# Substitutions in an antibody Fv against bacterial ferredoxin-1

Target, ferredoxin-1: MARKFYVDQDECIACESCVEIAPGAFAMDPEIEKAYVKDVEGASQEEVEEAMDTCPVQCIHWEDE

Starting Fv, with heavy (HC) and light (LC) chains each numbered sequentially: VH: QVQLVQSGAEVKKPGASVKLSCKASGYDYTPVFDHWVRQAPGQSLEWLGWISHRFGYKQYSQKFQDRVTITRDTSARTSYMELSSLRSGDTAVYFCARMRITRRYFPFQYWGKGTLVTVSS VL: DIQMTQSPDSLAVSLGERATINCKSSQSTNGPYRRRGINAWYQQKPGQPPKVLIYWISNKFSGVPDRFSASGSGTDFTLTISSLQAADVAVYYCHQQFRFKTTFGQGTKVEIK

This is the structural model for those sequences.
């Protein structure tokens, strides 16, 4: 049901902007020091797309694109 | 609220290396990224690279990647930029600039006063 | 790599008149959805480090006078000083980030005519 998205962790630079924008959807993984999606329903599509646009390396993507 | 205090001026011979420091004074917040930018006399700003203080990730300008090394000491709130194989064209003021990542902007909000490096034979 | 090209290289403007600086990027720096670029403008006076005036294309940084404004889309960006003051004599740099790589324009020196 919820549209799925992911962080390309190879590209992620641990800036934490996505967590600040959409704390319900993203978190930092302390073992690899990269962001990950903790809940695809944790933020609106508008908030997720704000995180995608704001990511300085553009490493967050919709799975269906 | 944050001051970036840079190390003092350096005079070097061609072929030498220089290592400059940039220490944050005042309240630090994370995540922060220190960028290094130089400016030759009468010239534009030229980006060298950045380092993340928290995790040590770094990226260098393609132009400088073979000669630049950026490191940090998190406990000292200090980043370092080392440039090797100096030549007269490396004479410049070297700035550190701190970028704060927030949900709304990525400006270089804090700048050090710069360190003059003179390379002369 | 993205190149930033400013025009003009220098500009002489009478006090109280409009100063306009253009900047062109070699490719778009927009994000995929909101199409905002990470573009900024910096002012630098002699013997000082640069300081930020504008970020996110058109947002004025705190404390920046109302006479400064900026706009842009795609690859074309503009900084405007609506009524030049003596304090505005400086070199102005456009700046962009793309995938955390950053570049500056060559600078535009603004002087009083």
């Amino acid at each position: 049901m919820a549209r799925k998205f992911y962080v390309d962790q190879d590209e992620c630079i641990a800036c934490e902007s996505c967590v600040e924008i959409a704390p319900g959807a993203f978190a930092m993984d302390p073992e690899i020091e990269k962001a990950y999606v903790k809940d695809v329903e944790g933020a609106s599509q508008e908030e997720v797309e704000e995180a995608m646009d704001t990511c300085p390396v553009q490493c967050i993507h919709w799975e269906d694109e | 609220q944050v001051q970036l205090v840079q190390s003092g001026a350096e005079v070097k011979k061609p072929g030498a290396s220089v290592k400059l420091s940039c220490k944050a004074s005042g309240y630090d917040y994370t995540p922060v990224f220190d960028h290094w930018v130089r400016q030759a006399p009468g010239q534009s700003l030229e980006w060298l690279g950045w380092i993340s203080h928290r995790f040590g990730y770094k990226q260098y300008s393609q132009k400088f990647q073979d000669r630049v090394t950026i490191t940090r000491d998190t406990s000292a709130r200090t980043s370092y930029m080392e440039l090797s194989s100096l030549r007269s064209g490396d004479t410049a003021v070297y700035f550190c600039a701190r970028m704060r990542i927030t949900r709304r902007y990525f400006p270089f909000q804090y700048w050090g006063k710069g360190t003059l490096v003179t390379v002369s034979s | 790599d993205i190149q930033m090209t400013q025009s003009p290289d220098s500009l002489a403007v009478s006090l109280g008149e409009r100063a306009t600086i253009n900047c062109k990027s070699s490719q778009s720096t927009n994000g995929p959805y909101r199409r905002r670029g990470i573009n900024a403008w910096y002012q630098q006076k002699p013997g000082q480090p640069p300081k930020v005036l504008i970020y996110w294309i058109s947002n004025k940084f705190s404390g920046v006078p109302d006479r400064f404004s900026a706009s842009g889309s795609g690859t074309d960006f503009t900084l405007t000083i609506s009524s030049l003051q003596a304090a505005d004599v400086a070199v102005y740099y456009c700046h962009q980030q793309f995938r955390f790589k950053t570049t500056f324009g060559q600078g535009t020196k603004v002087e009083i005519k």

All structures and effects were computed predictions, and nothing was measured in a laboratory.

## LC P32K + LC F98L

LC P32K + LC F98L likely favored complex formation, and the mutant became the baseline. In CDR-L1, proline had rested against target D53. Lysine hydrogen-bonded to D53 through its backbone and formed a salt bridge with target E65, a plausible advantage on this acidic surface. LC L98 in CDR-L3 gave up only a marginal contact with target Q58, while HC R103 gained a salt bridge to target E47. Neither substitution was tested alone.

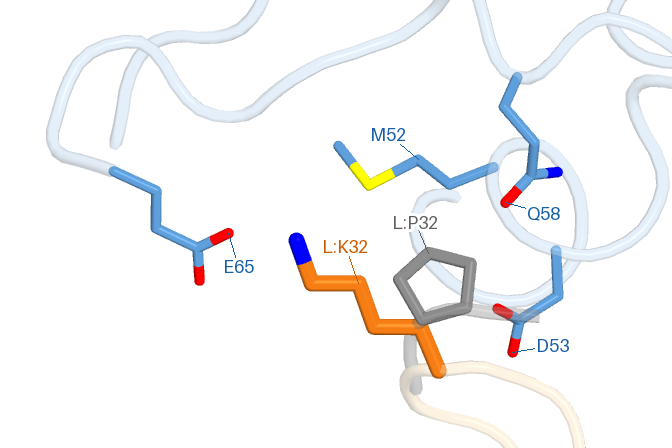
LC P32K, with the old side chain gray, the new one orange, and target M52, D53, Q58 and E65 blue. The close-ups each come from a single predicted structure, whose polar contacts are dashed; the text goes by what most predictions agree on, which may be fewer bonds.

## HC Y57W + LC R34Y + LC R99H

Next came HC Y57W + LC R34Y + LC R99H, which worsened predicted binding and was dropped. LC Y34 lost the arginine's salt bridge to target E50 and hydrogen bond to T54, and LC H99 no longer hydrogen-bonded to target Q58. In CDR-H2, HC W57 reached target K34 as well as I13, and the pose shifted. The lost polar contacts may have outweighed the added packing.

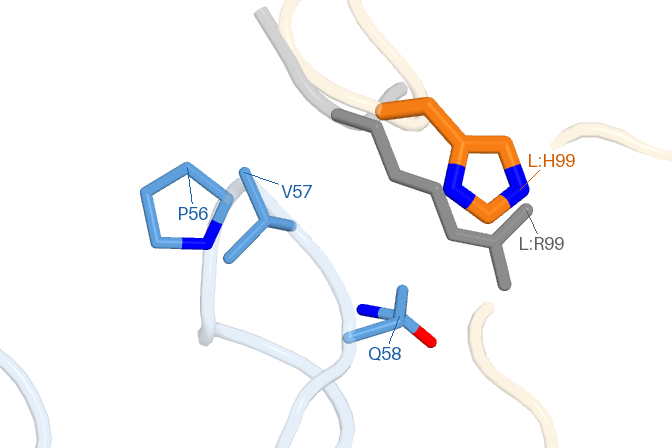
LC R99H near target P56, V57 and Q58, with the old binder laid onto the new pose.

## HC R54L + HC I101T + LC R99K

The HC R54L + HC I101T + LC R99K mutant was predicted to bind worse than the baseline. Leucine could not replace the CDR-H2 salt bridge to target E16, and the smaller threonine in CDR-H3 largely withdrew from target S17 and E20. LC K99 kept the positive charge but lost the hydrogen bond to target Q58 and the packing against P56.

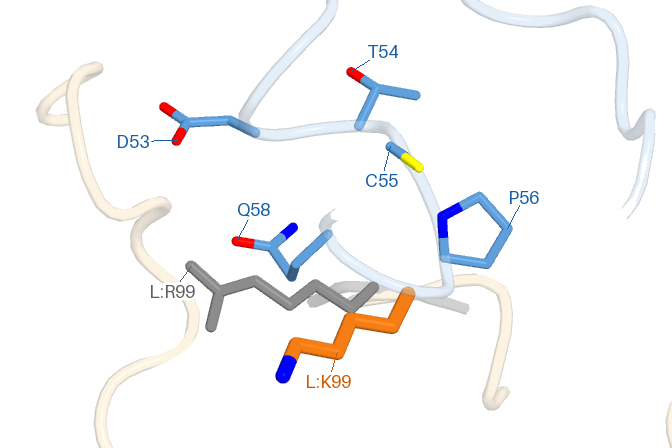
LC R99K near target D53, T54, C55, P56 and Q58.

## HC Y57L + LC K32E

For HC Y57L + LC K32E, the computed consequence for complex formation was a loss. No reliable pose emerged, so the new contacts were unknown. Glutamate might have been repelled by target E65, the lysine's former partner, although leucine also replaced a ring that had lain against target I13.

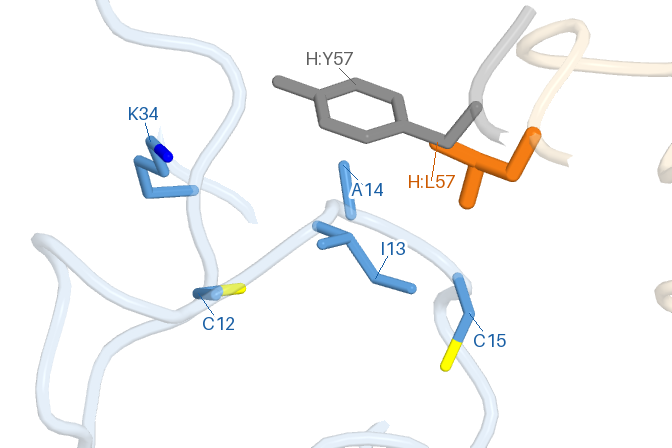
HC Y57L near target C12, I13, A14, C15 and K34.

## LC F61Y + LC R99N

Under LC F61Y + LC R99N, predicted affinity held steady, and the baseline stayed. LC position 61 in CDR-L2 had no stable target contact with either residue. LC N99 preserved the packing against target P56 and the hydrogen bond to Q58, suggesting that these mattered more than positive charge.

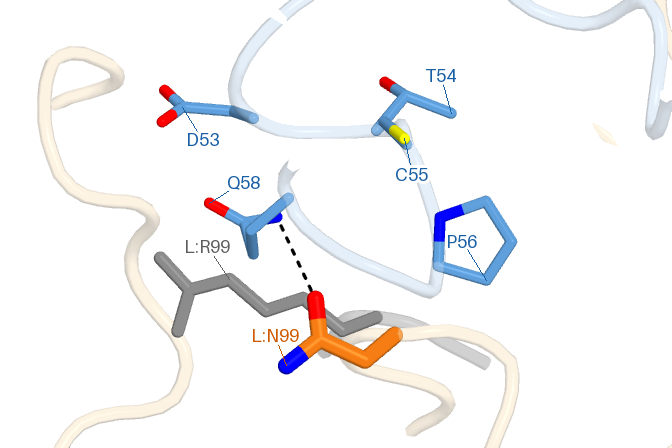
LC R99N near target D53, T54, C55, P56 and Q58.

## HC F33I + LC F100L

HC F33I + LC F100L likely left complex formation unaffected and was not kept. In CDR-H1, isoleucine lost the ring's contact with target C15, but HC I101 picked up C15 as the pose shifted, perhaps compensating. LC L100 still covered target P56 and added V57, so an aliphatic side chain seemed adequate there.

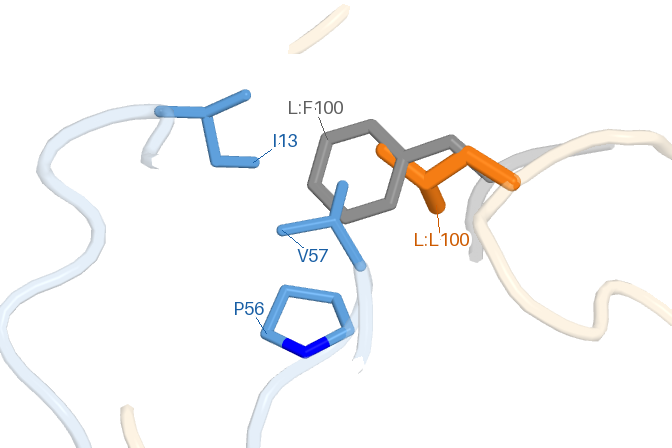
LC F100L near target I13, P56 and V57, with the old binder laid onto the new pose.

## HC R54N + HC F55H + HC Y57F

The HC R54N + HC F55H + HC Y57F mutant was expected to bind about equally, leaving the baseline unchanged. Asparagine replaced the salt bridge to target E16 with a hydrogen bond. Histidine stayed against target A14 and E33 and bonded to the A14 backbone, while phenylalanine still met target I13. Each position thus kept its partners, which may explain the tolerance.

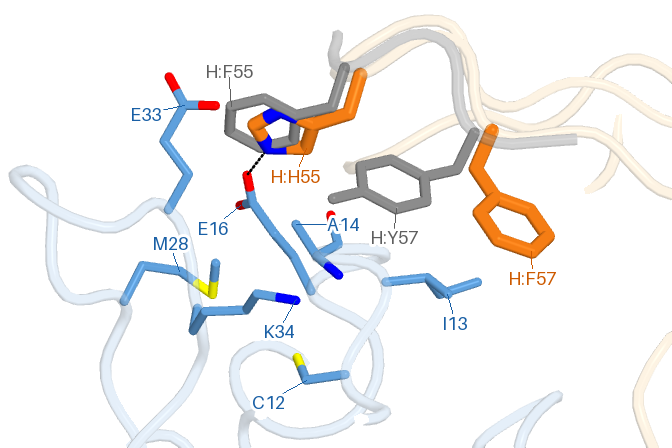
HC F55H + HC Y57F near target I13, A14, E16 and E33.

## HC F33A + HC Y105N

HC F33A + HC Y105N, which removed two rings, worsened modelled binding. Alanine no longer reached target C15, and asparagine in CDR-H3 only grazed target T54, where tyrosine had packed. New contacts elsewhere, with target M28 and E47, apparently did not make up the difference.

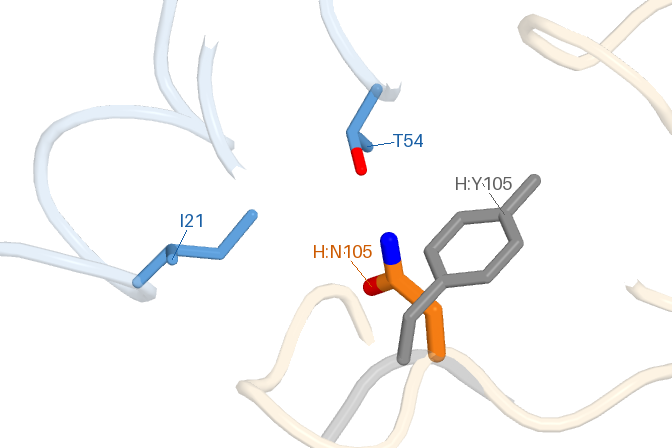
HC Y105N near target I21 and T54.

## HC Y57W + LC Y33W + LC R99K

The predicted result of HC Y57W + LC Y33W + LC R99K was a loss in complex formation. LC W33 retained the tyrosine's broad contact with target E49, M52, D53, W62 and E65, but not its hydrogen bond to E65. LC K99 again lost the bond to target Q58. As in the earlier HC Y57W mutant, tryptophan reached target K34, the pose shifted and the salt bridge to target E47 disappeared, hinting that this bulkier ring displaced the binder.

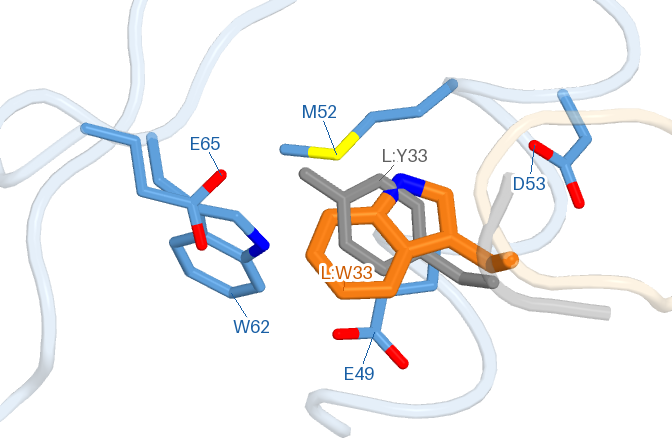
LC Y33W near target E49, M52, D53, W62 and E65.

## HC I101S + LC G31N + LC K32R

Under HC I101S + LC G31N + LC K32R, predicted affinity went down. The pose was too uncertain for contacts to explain why. Serine shortened a side chain that had lain against target S17 and E20, and replacing glycine may have constrained CDR-L1, even though arginine conserved the neighboring charge.

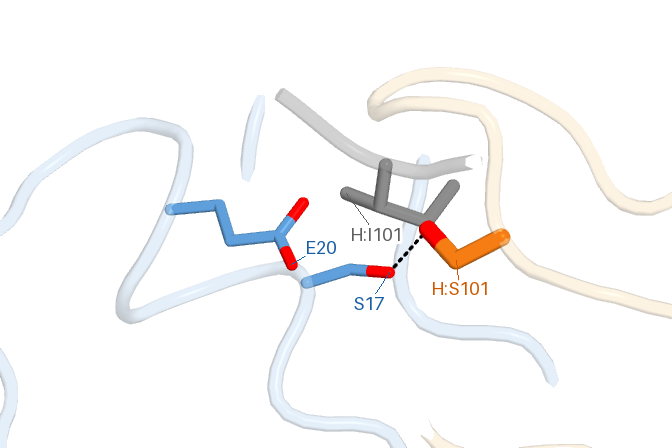
HC I101S near target S17 and E20.

## HC F55H + LC K32N + LC F100V

HC F55H + LC K32N + LC F100V likely disfavored complex formation, and it too yielded no dependable pose. HC F55H had been tolerated in another combination. Suspicion therefore fell on losing the lysine that paired with target E65, or on shortening the side chain against target P56.

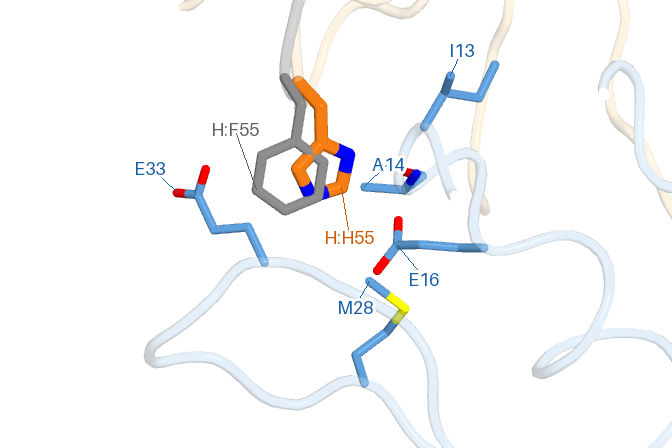
HC F55H near target I13, A14, E16, M28 and E33, with the mutant laid onto the earlier pose.

## HC H53P + HC F55Y + HC R104Y

Next came HC H53P + HC F55Y + HC R104Y, which improved predicted binding and became the baseline. HC Y55 extended the phenylalanine's contacts from target A14 and E33 to include E16 and M28. HC P53 only brushed target C15, though it may have stiffened CDR-H2, and HC position 104 had no stable contact before or after. LC F100 also gained packing against target T54. No single substitution could be credited.

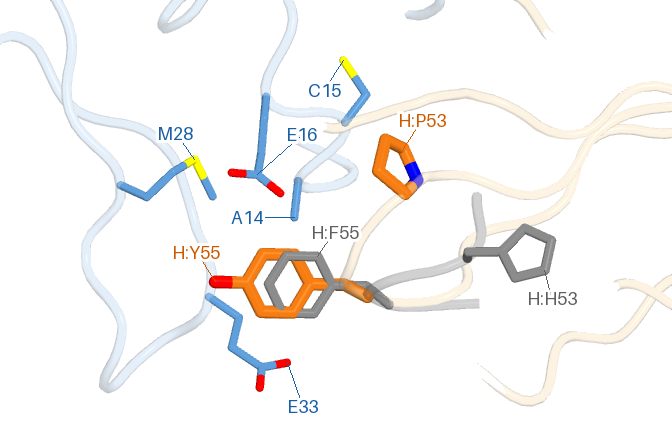
HC F55Y + HC H53P near target A14, C15, E16, M28 and E33.

## HC Y57E + LC Y33V

The HC Y57E + LC Y33V mutant was predicted to bind far worse. Valine reduced the tyrosine's extensive packing and hydrogen bonds to a faint contact with target D53, and neighboring LC K32 lost its salt bridge to target E65. HC E57 still touched target I13, but its charge probably suited that nonpolar partner poorly.

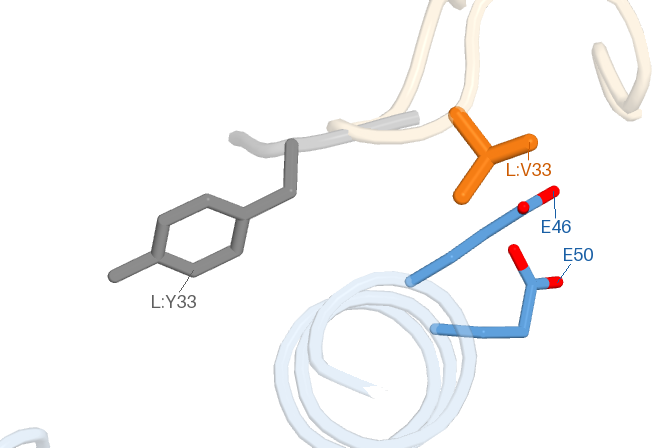
LC Y33V near target E46 and E50, with the old binder laid onto the new pose.

## HC Y55N + LC I38W

For HC Y55N + LC I38W, the computed effect on complex formation was a gain, and both were carried into the baseline. Asparagine traded the ring's packing for hydrogen bonds to the backbone of target I13 and A14. In CDR-L1, tryptophan settled against target T54, whereas isoleucine had scarcely reached target E50. HC I101 also gained contact with target T54, while LC R34 lost its hydrogen bond there. Either the backbone bonds or the added packing could have driven the gain.

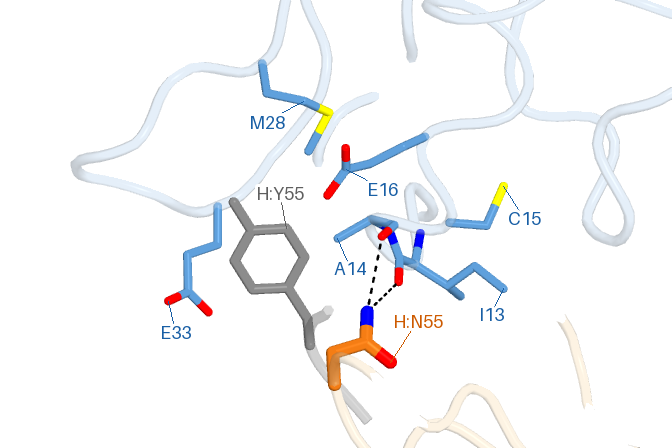
HC Y55N near target I13, A14, C15, E16, M28 and E33.

## HC F33A + LC Y33R

Under HC F33A + LC Y33R, predicted affinity fell sharply. LC R33 formed a salt bridge to target E65, but LC K32 lost its own, and the tyrosine's contacts with target M52 and W62 vanished. Extra charge seemed a poor replacement for that ring, although HC A33 also gave up target C15.

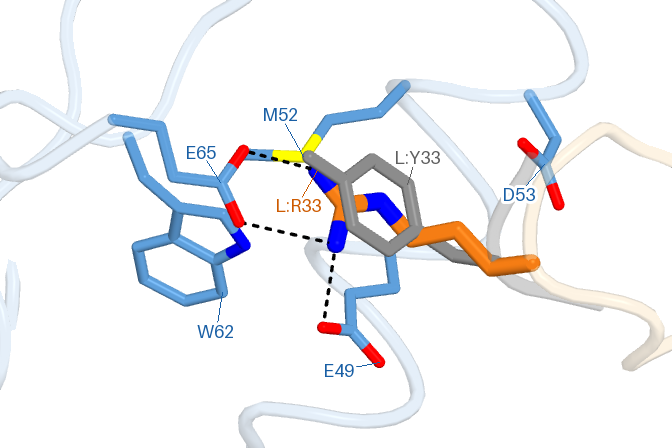
LC Y33R near target E49, M52, D53, W62 and E65.

## LC R34T + LC R99D

LC R34T + LC R99D likely disfavored complex formation and was dropped. Threonine kept the backbone hydrogen bond to target D53 and added contacts with E50 and D53. Aspartate, however, lost target Q58 and most contact with P56, while bringing negative charge toward an acidic protein. The salt bridge from LC K32 to target E65 also disappeared.

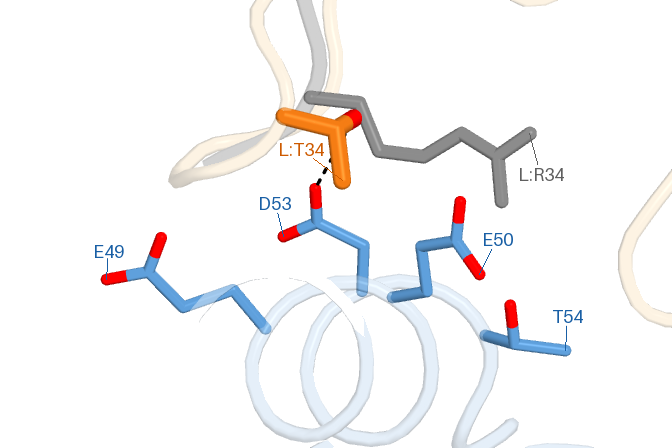
LC R34T near target E49, E50, D53 and T54.

## The final design and what the target favored

The best design combined HC H53P + HC F55N + HC R104Y with LC P32K + LC I38W + LC F98L. It was predicted to bind far better than the start, with moderate confidence in its interface.

Final sequence: VH: QVQLVQSGAEVKKPGASVKLSCKASGYDYTPVFDHWVRQAPGQSLEWLGWISPRNGYKQYSQKFQDRVTITRDTSARTSYMELSSLRSGDTAVYFCARMRITRYYFPFQYWGKGTLVTVSS VL: DIQMTQSPDSLAVSLGERATINCKSSQSTNGKYRRRGWNAWYQQKPGQPPKVLIYWISNKFSGVPDRFSASGSGTDFTLTISSLQAADVAVYYCHQQLRFKTTFGQGTKVEIK

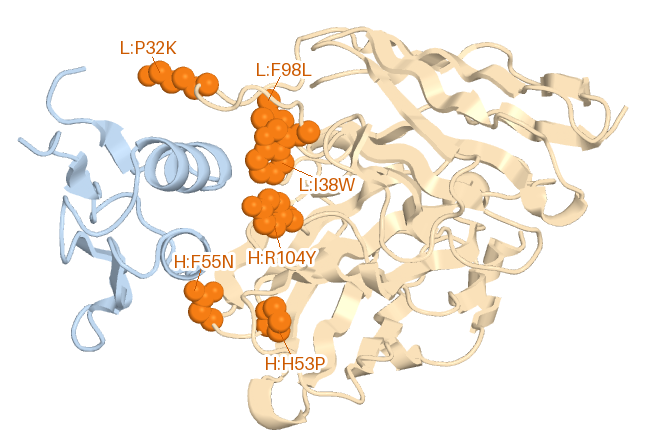
The final complex, with the target pale blue, the binder pale orange and side chains that differ from the start as orange spheres.

Because substitutions always came in groups, preferences at single positions remained inferences. The predictions most clearly favored tyrosine at LC 33, covering target M52 and W62 and hydrogen-bonding to E65, beside a lysine at LC 32 that paired with E65. They also favored a hydrogen-bond partner for target Q58 at LC 99 (arginine or asparagine) and substantial nonpolar side chains at LC 38, LC 100, HC 33 and HC 101. In CDR-H2, they favored a polar partner for target E16 at HC 54, a backbone-binding asparagine at HC 55, and tyrosine or phenylalanine against target I13 at HC 57.

The predictions argued against replacing LC Y33 or LC K32, putting small residues at HC 33 or HC 101, enlarging HC 57 to tryptophan, and introducing acidic side chains at LC 32, LC 99 or HC 57.